A binder for this site must fit aromatic and aliphatic side chains spread over strands, helices and loops, while also satisfying the polar groups between them. The target is a helix-turn-helix transcriptional regulator from Enterobacteriaceae.

Target sequence: MTDTFNVRMLNCMESQYIIWPIGNFLLEKGITLLLKDNYYNIHSGGMIFVDFSHYYLSLFSDDAWLNHLKKVPMKIILLSDQTMEPLAGYWKHKETCIVDVLTVRTYKPLALRKSGRMVSMNQSQKITRATGLEVKILHLLLSGYSTQEVAEIVRISNKSVFNLKYSLERKMGKKLKELIIL

The starting design is a 66-residue minibinder that lays its second helix across the site.

Starting sequence: MTIEELERIKRRAEALERRILRRIAELKREGTPGAPSEIRRLIFEYLKAQQTALIAKVRIRRKRRQ

Computed backbone of the complex, before any changes:
């Protein structure tokens, strides 16, 4: 790790890209290979590649992470697993600083190079996005509010909260309880 | 780790973020030949501090649910 970290620091400084959150070594290697193949030419200002995996769901349910990344003058690309695609789509649609979403169909943090296949949201027509209301209730549920409390805060019925939660789970392909890792 | 410890980690990381952003702004105004390389190094450190703060915030939220 120490030798690899020092190499990553030198590569980031020269190539003007950063992978955030920091620490996913295989993703970093996969991005190096992607850039070597000229999929994304780094231009002035550089790029932040976001590890937008469901492991970090609780990090991505409100705008705090994005507001901080926007203070750095680098373009943002989301590297999404399939589960997170609907949320990645929500953020890309909402924020122009996010220039693309790349989804690895068999993405695993340690297996990006093995899959090798990435689907660009800019070139795809089949992404079902999370809605703003779905993201709002997601954030409140992850913050520890009961469904009744969420209904009161958002000013909708308990039934509507259940329907929105179910709708989001269908889009993501997993129950929210399976996604609370961090 | 306790909520109090996580709050201290979060606050320290947030203070570091602010200090780094101020230093980047200073380097841009000075315009010395070494500024671009140092700014790139500082951006990496800023993003590390941001990650620390955000992960601490998530962990605090979860502990308050327990």
């Amino acid at each position: 790790m120490t030798d690899t970290f020092n190499v990553r620091m030198l590569n980031c400084m020269e190539s003007q890209y950063i992978i955030w959150p920091i620490g996913n070594f295989l993703l970093e290697k996969g991005i190096t290979l992607l850039l070597k193949d000229n999929y994304y030419n780094i231009h002035s200002g550089g790029m932040i590649f976001v590890d937008f995996s469901h492991y970090y769901l609780s990090l991505f349910s409100d705008d705090a992470w994005l507001n901080h990344l926007k203070k750095v003058p680098m373009k943002i690309i989301l590297l999404s697993d399939q589960t997170m695609e609907p949320l990645a789509g929500y953020w890309k649609h909402k924020e122009t600083c996010i220039v693309d979403v790349l989804t690895v169909r068999t993405y695993k943090p340690l297996a990006l190079r093995k899959s090798g296949r990435m689907v660009s949201m800019n070139q795809s027509q089949k992404i079902t996005r999370a809605t703003g209301l779905e993201v709002k209730i997601l954030h409140l549920l992850l913050s520890g509010y009961s469904t009744q409390e969420v209904a009161e805060i958002v000013r909708i019925s308990n039934k509507s909260v259940f329907n929105l939660k179910y709708s989001l789970e269908r889009k993501m392909g997993k129950k929210l309880k399976e996604l609370i890792i961090l | 780790m306790t909520i109090e410890e996580l709050e201290r980690i979060k606050r320290r990381a947030e203070a570091l973020e602010r200090r780094i952003l101020r230093r980047i702004a200073e380097l841009k105004r000075e315009g010395t030949p070494g500024a671009p390389s140092e700014i790139r190094r500082l951006i990496f450190e800023y993003l590390k501090a941001q990650q620390t703060a955000l992960i601490a915030k998530v962990r605090i939220r979860r502990k308050r649910r327990q």

Every structure and binding effect here comes from computation, not measurement. Each mutant is made from, and compared with, the best design so far, called the baseline.

Problem. Binder Glu17, on the first helix, grazes target His68. On the second helix, Ile43 rests on target Val72, and Arg65 on target Ser143 and Gly144. What do E17Q, I43L and R65M do together?

Solution. The predicted effect is strongly negative, and no reliable binding mode emerges. Two charges vanish and a branched side chain changes shape, but their contributions cannot be separated.

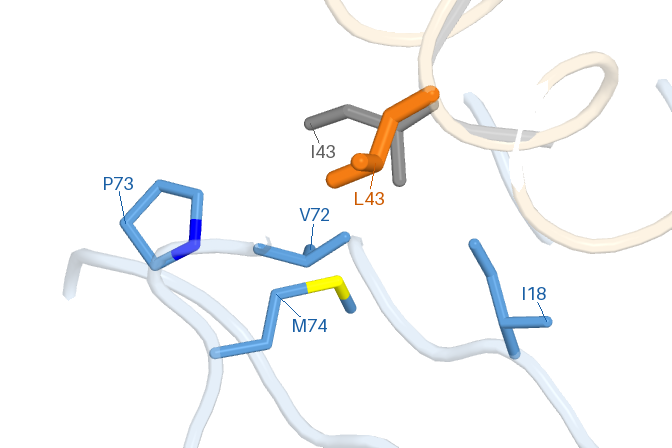
I43L near target Ile18, Val72, Pro73 and Met74, with the old side chain gray, the new one orange and target residues blue. Only one of the repeated predictions is pictured each time, with dashes for its possible hydrogen bonds; some don't hold up in repeat predictions, and the text doesn't count them.

Problem. Binder Leu54 sits among target Trp20, Leu59, Trp65 and His68. How does L54S fare?

Solution. This edit has a large negative predicted effect, leaving the binder without a dependable placement. Serine is probably too small and polar to cover this largely aromatic patch.

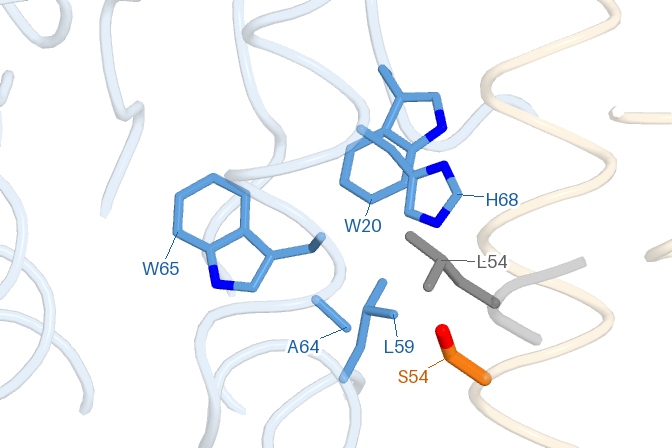
L54S among target Trp20, Leu59, Trp65 and His68.

Problem. Binder Tyr46 leans against target Val72. What follows when Y46K swaps its ring for a flexible, charged chain?

Solution. The predicted effect is sharply negative, and the complex becomes uncertain. Lysine likely offers the target's valine a poorer nonpolar surface than the ring does.

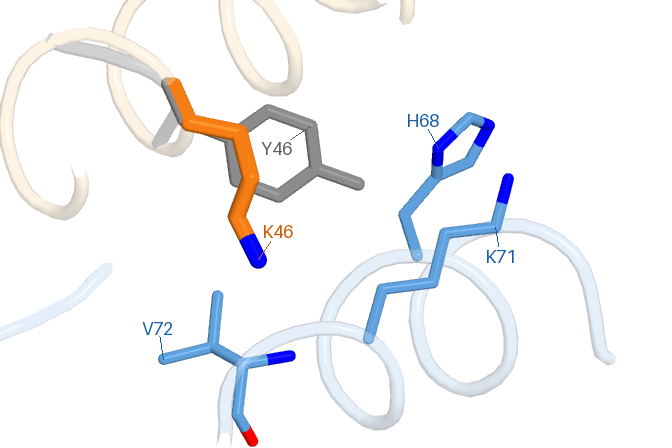
Y46K beside target His68, Lys71 and Val72.

Problem. Binder Leu47 contacts target Ile18, Trp20 and Val72, with a backbone hydrogen bond to that tryptophan. What happens when L47Y comes with E17N, near target His68, and R65V, near target Ser143 and Gly144?

Solution. Together they have a strongly negative predicted effect, with no trustworthy pose. Tyrosine may be too bulky or polar for the leucine's place, although the other edits could contribute.

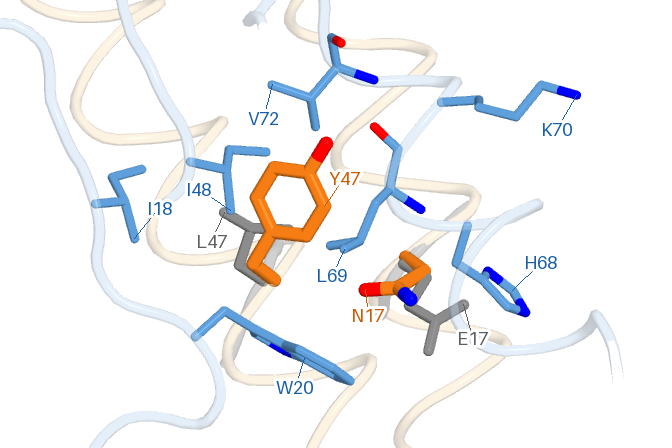
L47Y and E17N with target Ile18, Trp20, His68 and Val72.

Problem. Binder Val58 touches target Ser58, Leu59 and Leu182. Binder Arg62 hydrogen-bonds to the backbone of that Leu182, and binder Arg65 lies against target Ser143 and Gly144. What of V58M, R62L and R65M?

Solution. The predicted effect is negative by a wide margin, and the binder cannot be placed with confidence. Leucine cannot supply the arginine's side-chain hydrogen bond, which is one possible cause among several.

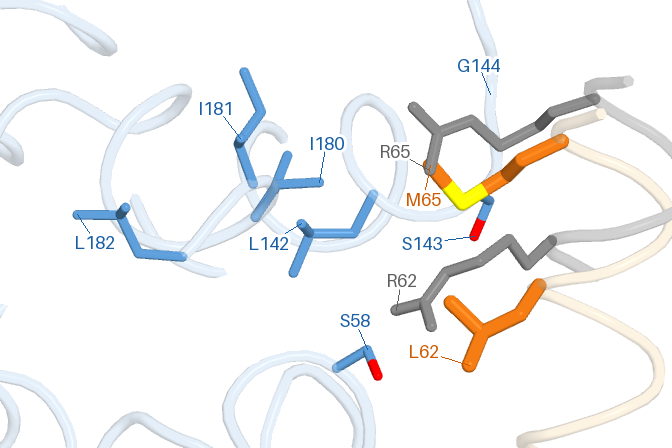
R65M and R62L near target Ser58, Ser143, Gly144 and Leu182.

Problem. Binder Ser37 has no lasting contact, Ile43 touches target Val72, and Phe44 meets target Phe5, Met9 and Ile22. How do S37R, I43W and F44M compare?

Solution. The predicted effect is strongly positive, and this mutant becomes the baseline. Arg37 forms a salt bridge with target Glu14, Trp43 spreads over target Lys71, Val72 and Pro73, and Met44 settles on target Ile18. Elsewhere, binder Leu47 gains target Leu69, Ile55 gains target Leu182, and Arg62 hydrogen-bonds to target Ser58, while Leu54 loses target Leu59. The broad indole ring plausibly helps, but no edit can be credited alone.

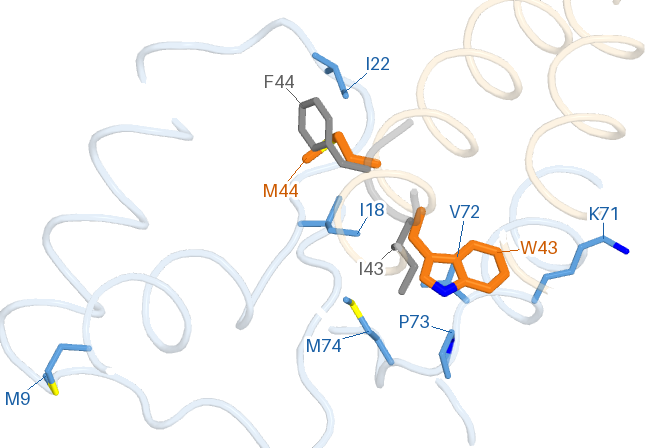
I43W and F44M with target Met9, Ile18, Ile22, Lys71, Val72 and Pro73.

Problem. Binder Gln51 lies along target Trp20, Pro21 and Ile22, hydrogen-bonding to the backbone of the last. What does Q51V do?

Solution. A large negative effect is predicted, with no convincing bound arrangement. Valine is shorter and lacks the amide, so it probably leaves the target's backbone without a partner.

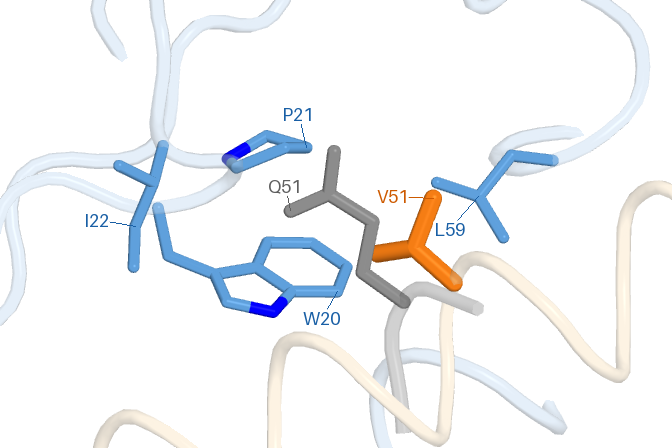
Q51V beside target Trp20, Pro21, Ile22 and Leu59.

Problem. Binder Arg40 skims target Ser15, Leu47 now nestles against target Ile18, Leu69 and Val72, and Gln51 bonds to the backbone of target Ile22. What comes of R40K, L47F and Q51E?

Solution. Their predicted effect is strongly negative, and the pose is unresolved. Phenylalanine may crowd the leucine's niche, and glutamate brings charge to a backbone contact, but this mutant isolates neither.

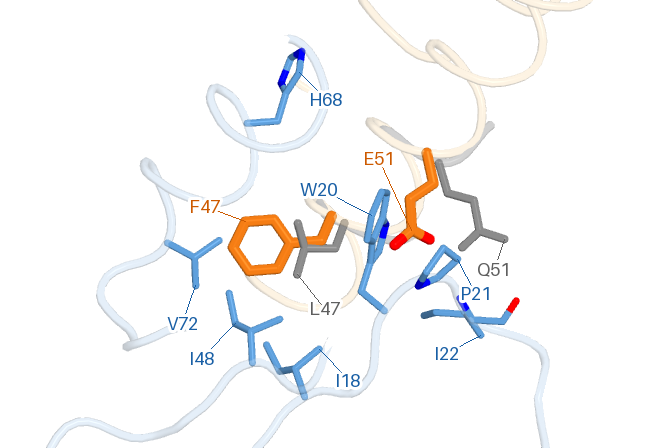
L47F and Q51E near target Ile18, Trp20, Pro21, Ile22 and Val72.

Problem. Binder Lys57 makes no consistent contact with the target. What happens when K57W puts a large ring there?

Solution. The predicted effect is heavily negative. Trp57 only brushes target Asp62, while binder Val58 gains target Leu59 and binder Arg61 loses target Ser143. These small changes do not explain so large a drop.

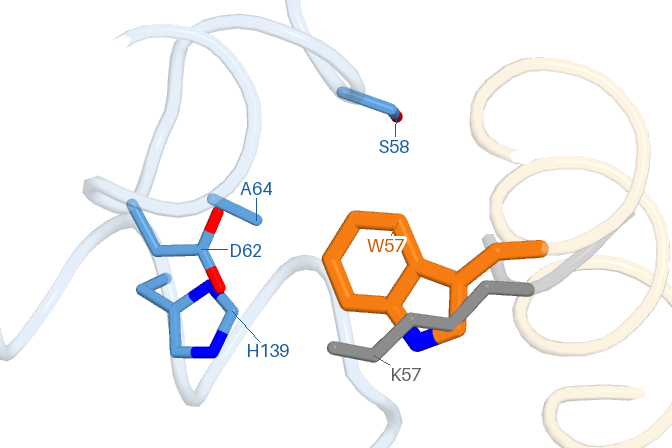
K57W with target Ser58, Asp62, Ala64 and His139.

Problem. Binder Leu47 faces target Ile18, Leu69 and Val72, and Ile55 touches target Leu59 and Leu182. Binder Arg62 rests on target Ile180 and hydrogen-bonds to target Ser58 and the Leu182 backbone. How do L47H, I55L and R62I fare?

Solution. For this trio the predicted effect is strongly negative, with no reliable complex to inspect. A polar ring among aliphatic groups and the removal of arginine's hydrogen-bond donors are both plausible costs.

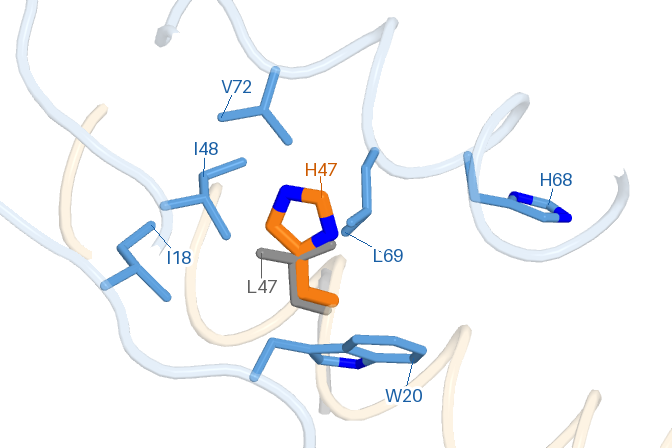
L47H among target Ile18, Trp20, Leu69 and Val72.

Problem. Binder Gln51 holds its amide against the backbone of target Ile22, beside target Trp20 and Pro21. What does the similarly shaped side chain of Q51E do alone?

Solution. The predicted effect is steeply negative. The binder shifts, leaving Glu51 in only faint contact with target His68 and Lys71. Binder Tyr46 loses its hydrogen bond to target His68, Leu47 loses target Leu69, and Lys48 loses target Ile22. Like valine, glutamate has no side-chain donor, suggesting that this position needs one.

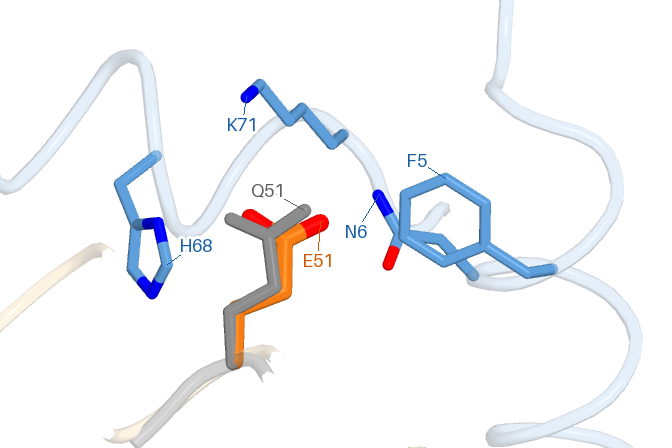
Q51E with target Phe5, Asn6, His68 and Lys71.

Problem. Binder Trp43 covers target Lys71, Val72 and Pro73, and Leu54 meets target Trp20 and Trp65. Binder Arg65 now touches target Gly144 and Tyr145 and forms a salt bridge with target Glu149. What do W43D, L54M and R65M bring?

Solution. The predicted effect is negative. The binder adopts a different pose, with Met54 on target Ile18 and Trp20, and neither Asp43 nor Met65 steadily engaged. Losing contacts at both ends of the interface may let the helix move.

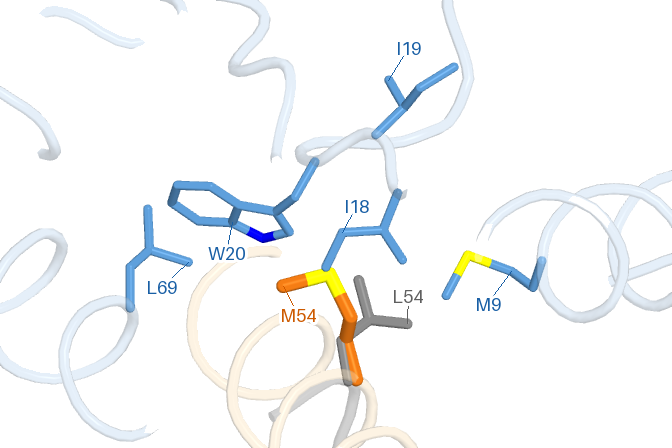
L54M near target Met9, Ile18, Trp20 and Leu69.

Problem. Binder Gln50 hydrogen-bonds to target Trp20 and lies against both that ring and target His68. What does Q50V do?

Solution. A positive effect is predicted, and Q50V joins the baseline. Val50 keeps the contact with target His68 and gives up those with Trp20. Binder Gln51 stops packing against target Ile22 but retains its hydrogen bond. The contacts do not explain the gain, though a compact nonpolar group may cost less to bury here than a flexible amide.

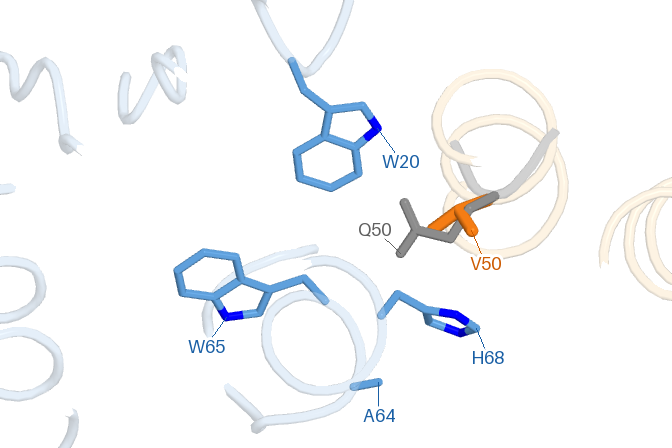
Q50V beside target Trp20, Ala64, Trp65 and His68.

Problem. In this baseline, binder Arg37 has no stable partner, Tyr46 touches and hydrogen-bonds to target His68, and Val58 rests on target Ser58. What follows from R37E, Y46F and V58M?

Solution. The predicted effect is negative. In a shifted pose, Phe46 meets target Lys71 and Val72, Met58 spans target Ser58 and Leu59, and binder Leu54 also reaches that Leu59. However, binder Ile55 loses target Leu59 and Leu182, and Arg62 loses its bond to target Ser58. Removing the tyrosine hydroxyl may contribute, as may the added bulk or the reversed charge.

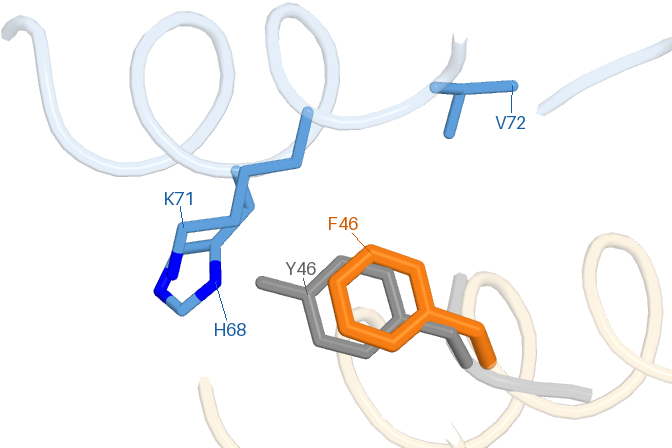
Y46F with target His68, Lys71 and Val72.

Problem. Binder Met1, at the chain's tip, and Thr52, on the second helix, have no regular target contact, while Glu17 grazes target His68. What about M1P, E17M and T52I?

Solution. The predicted effect is about neutral, so the baseline stays. Pro1 and Ile52 remain unengaged, and Met17 still only grazes the histidine. These positions probably contribute little to the interface.

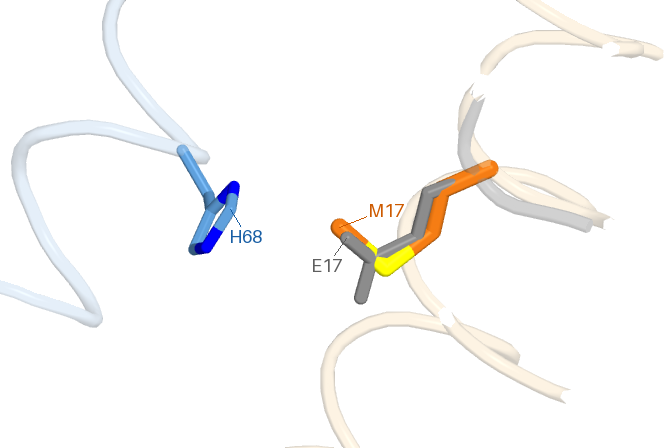
E17M near target His68.

Problem. Binder Gln51 bonds to the backbone of target Ile22, Leu54 contacts target Trp20 and Trp65, and Arg65 pairs with target Glu149. How do Q51M, L54F and R65Q fare?

Solution. This combination has a negative predicted effect. The helix shifts, placing Met51 on target Pro21, Tyr56 and Leu59, and Phe54 on target Ser58, Leu59 and Leu182. Gln65 keeps only target Gly144, and binder Ile55 loses target Leu59. The new packing apparently cannot replace the hydrogen bond, salt bridge and tryptophan contacts.

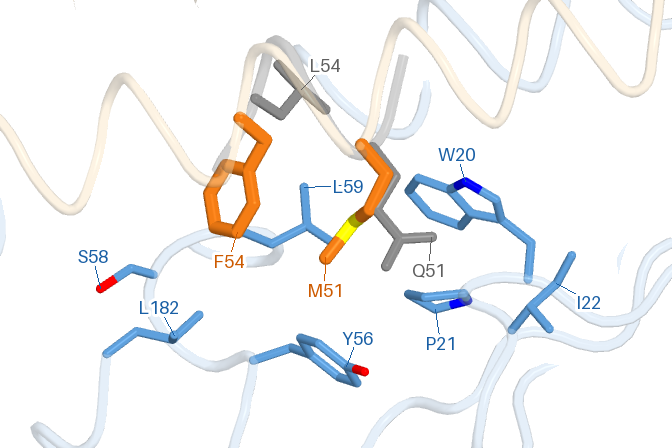
Q51M and L54F among target Trp20, Pro21, Tyr56, Leu59 and Leu182.

The best design overall is the Q50V mutant, which also carries S37R, I43W and F44M. It ranks far above the start, and its interface is predicted with confidence.

Final sequence: MTIEELERIKRRAEALERRILRRIAELKREGTPGAPREIRRLWMEYLKAVQTALIAKVRIRRKRRQ

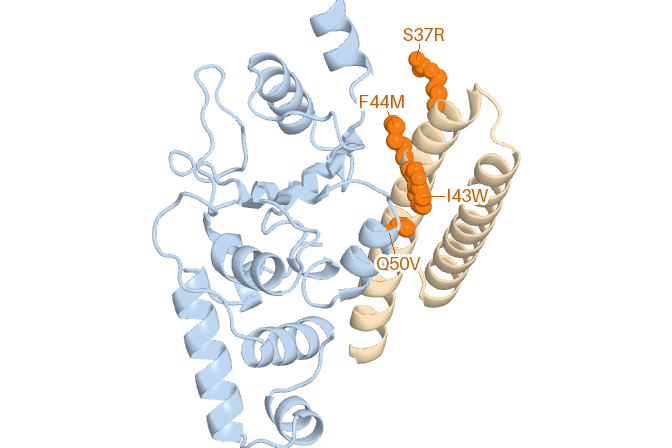
The whole final complex, with the target pale blue, the binder pale orange and side chains that differ from the start as orange spheres.

For this target, the predictions favor a helix with a nonpolar face and precisely placed polar groups. At its center, they favor binder Leu47 against target Ile18, Trp20, Leu69 and Val72, and binder Leu54 against target Trp20 and Trp65. Single edits support a neutral amide at binder position 51, for the backbone of target Ile22, but valine over glutamine at neighboring position 50. They also support tyrosine over lysine at position 46, beside target His68.

Evidence from combined edits is less direct. It favors binder Trp43 over target Lys71 to Pro73, accompanied by binder Met44 and Arg37. At the far end, it favors binder Arg62 for target Ser58 and the Leu182 backbone, and binder Arg65 for target Glu149.

The predictions argue against serine at binder position 54, valine or glutamate at 51, and tryptophan at 57. More tentatively, they disfavor rings at position 47 and replacing the arginines at 62 and 65.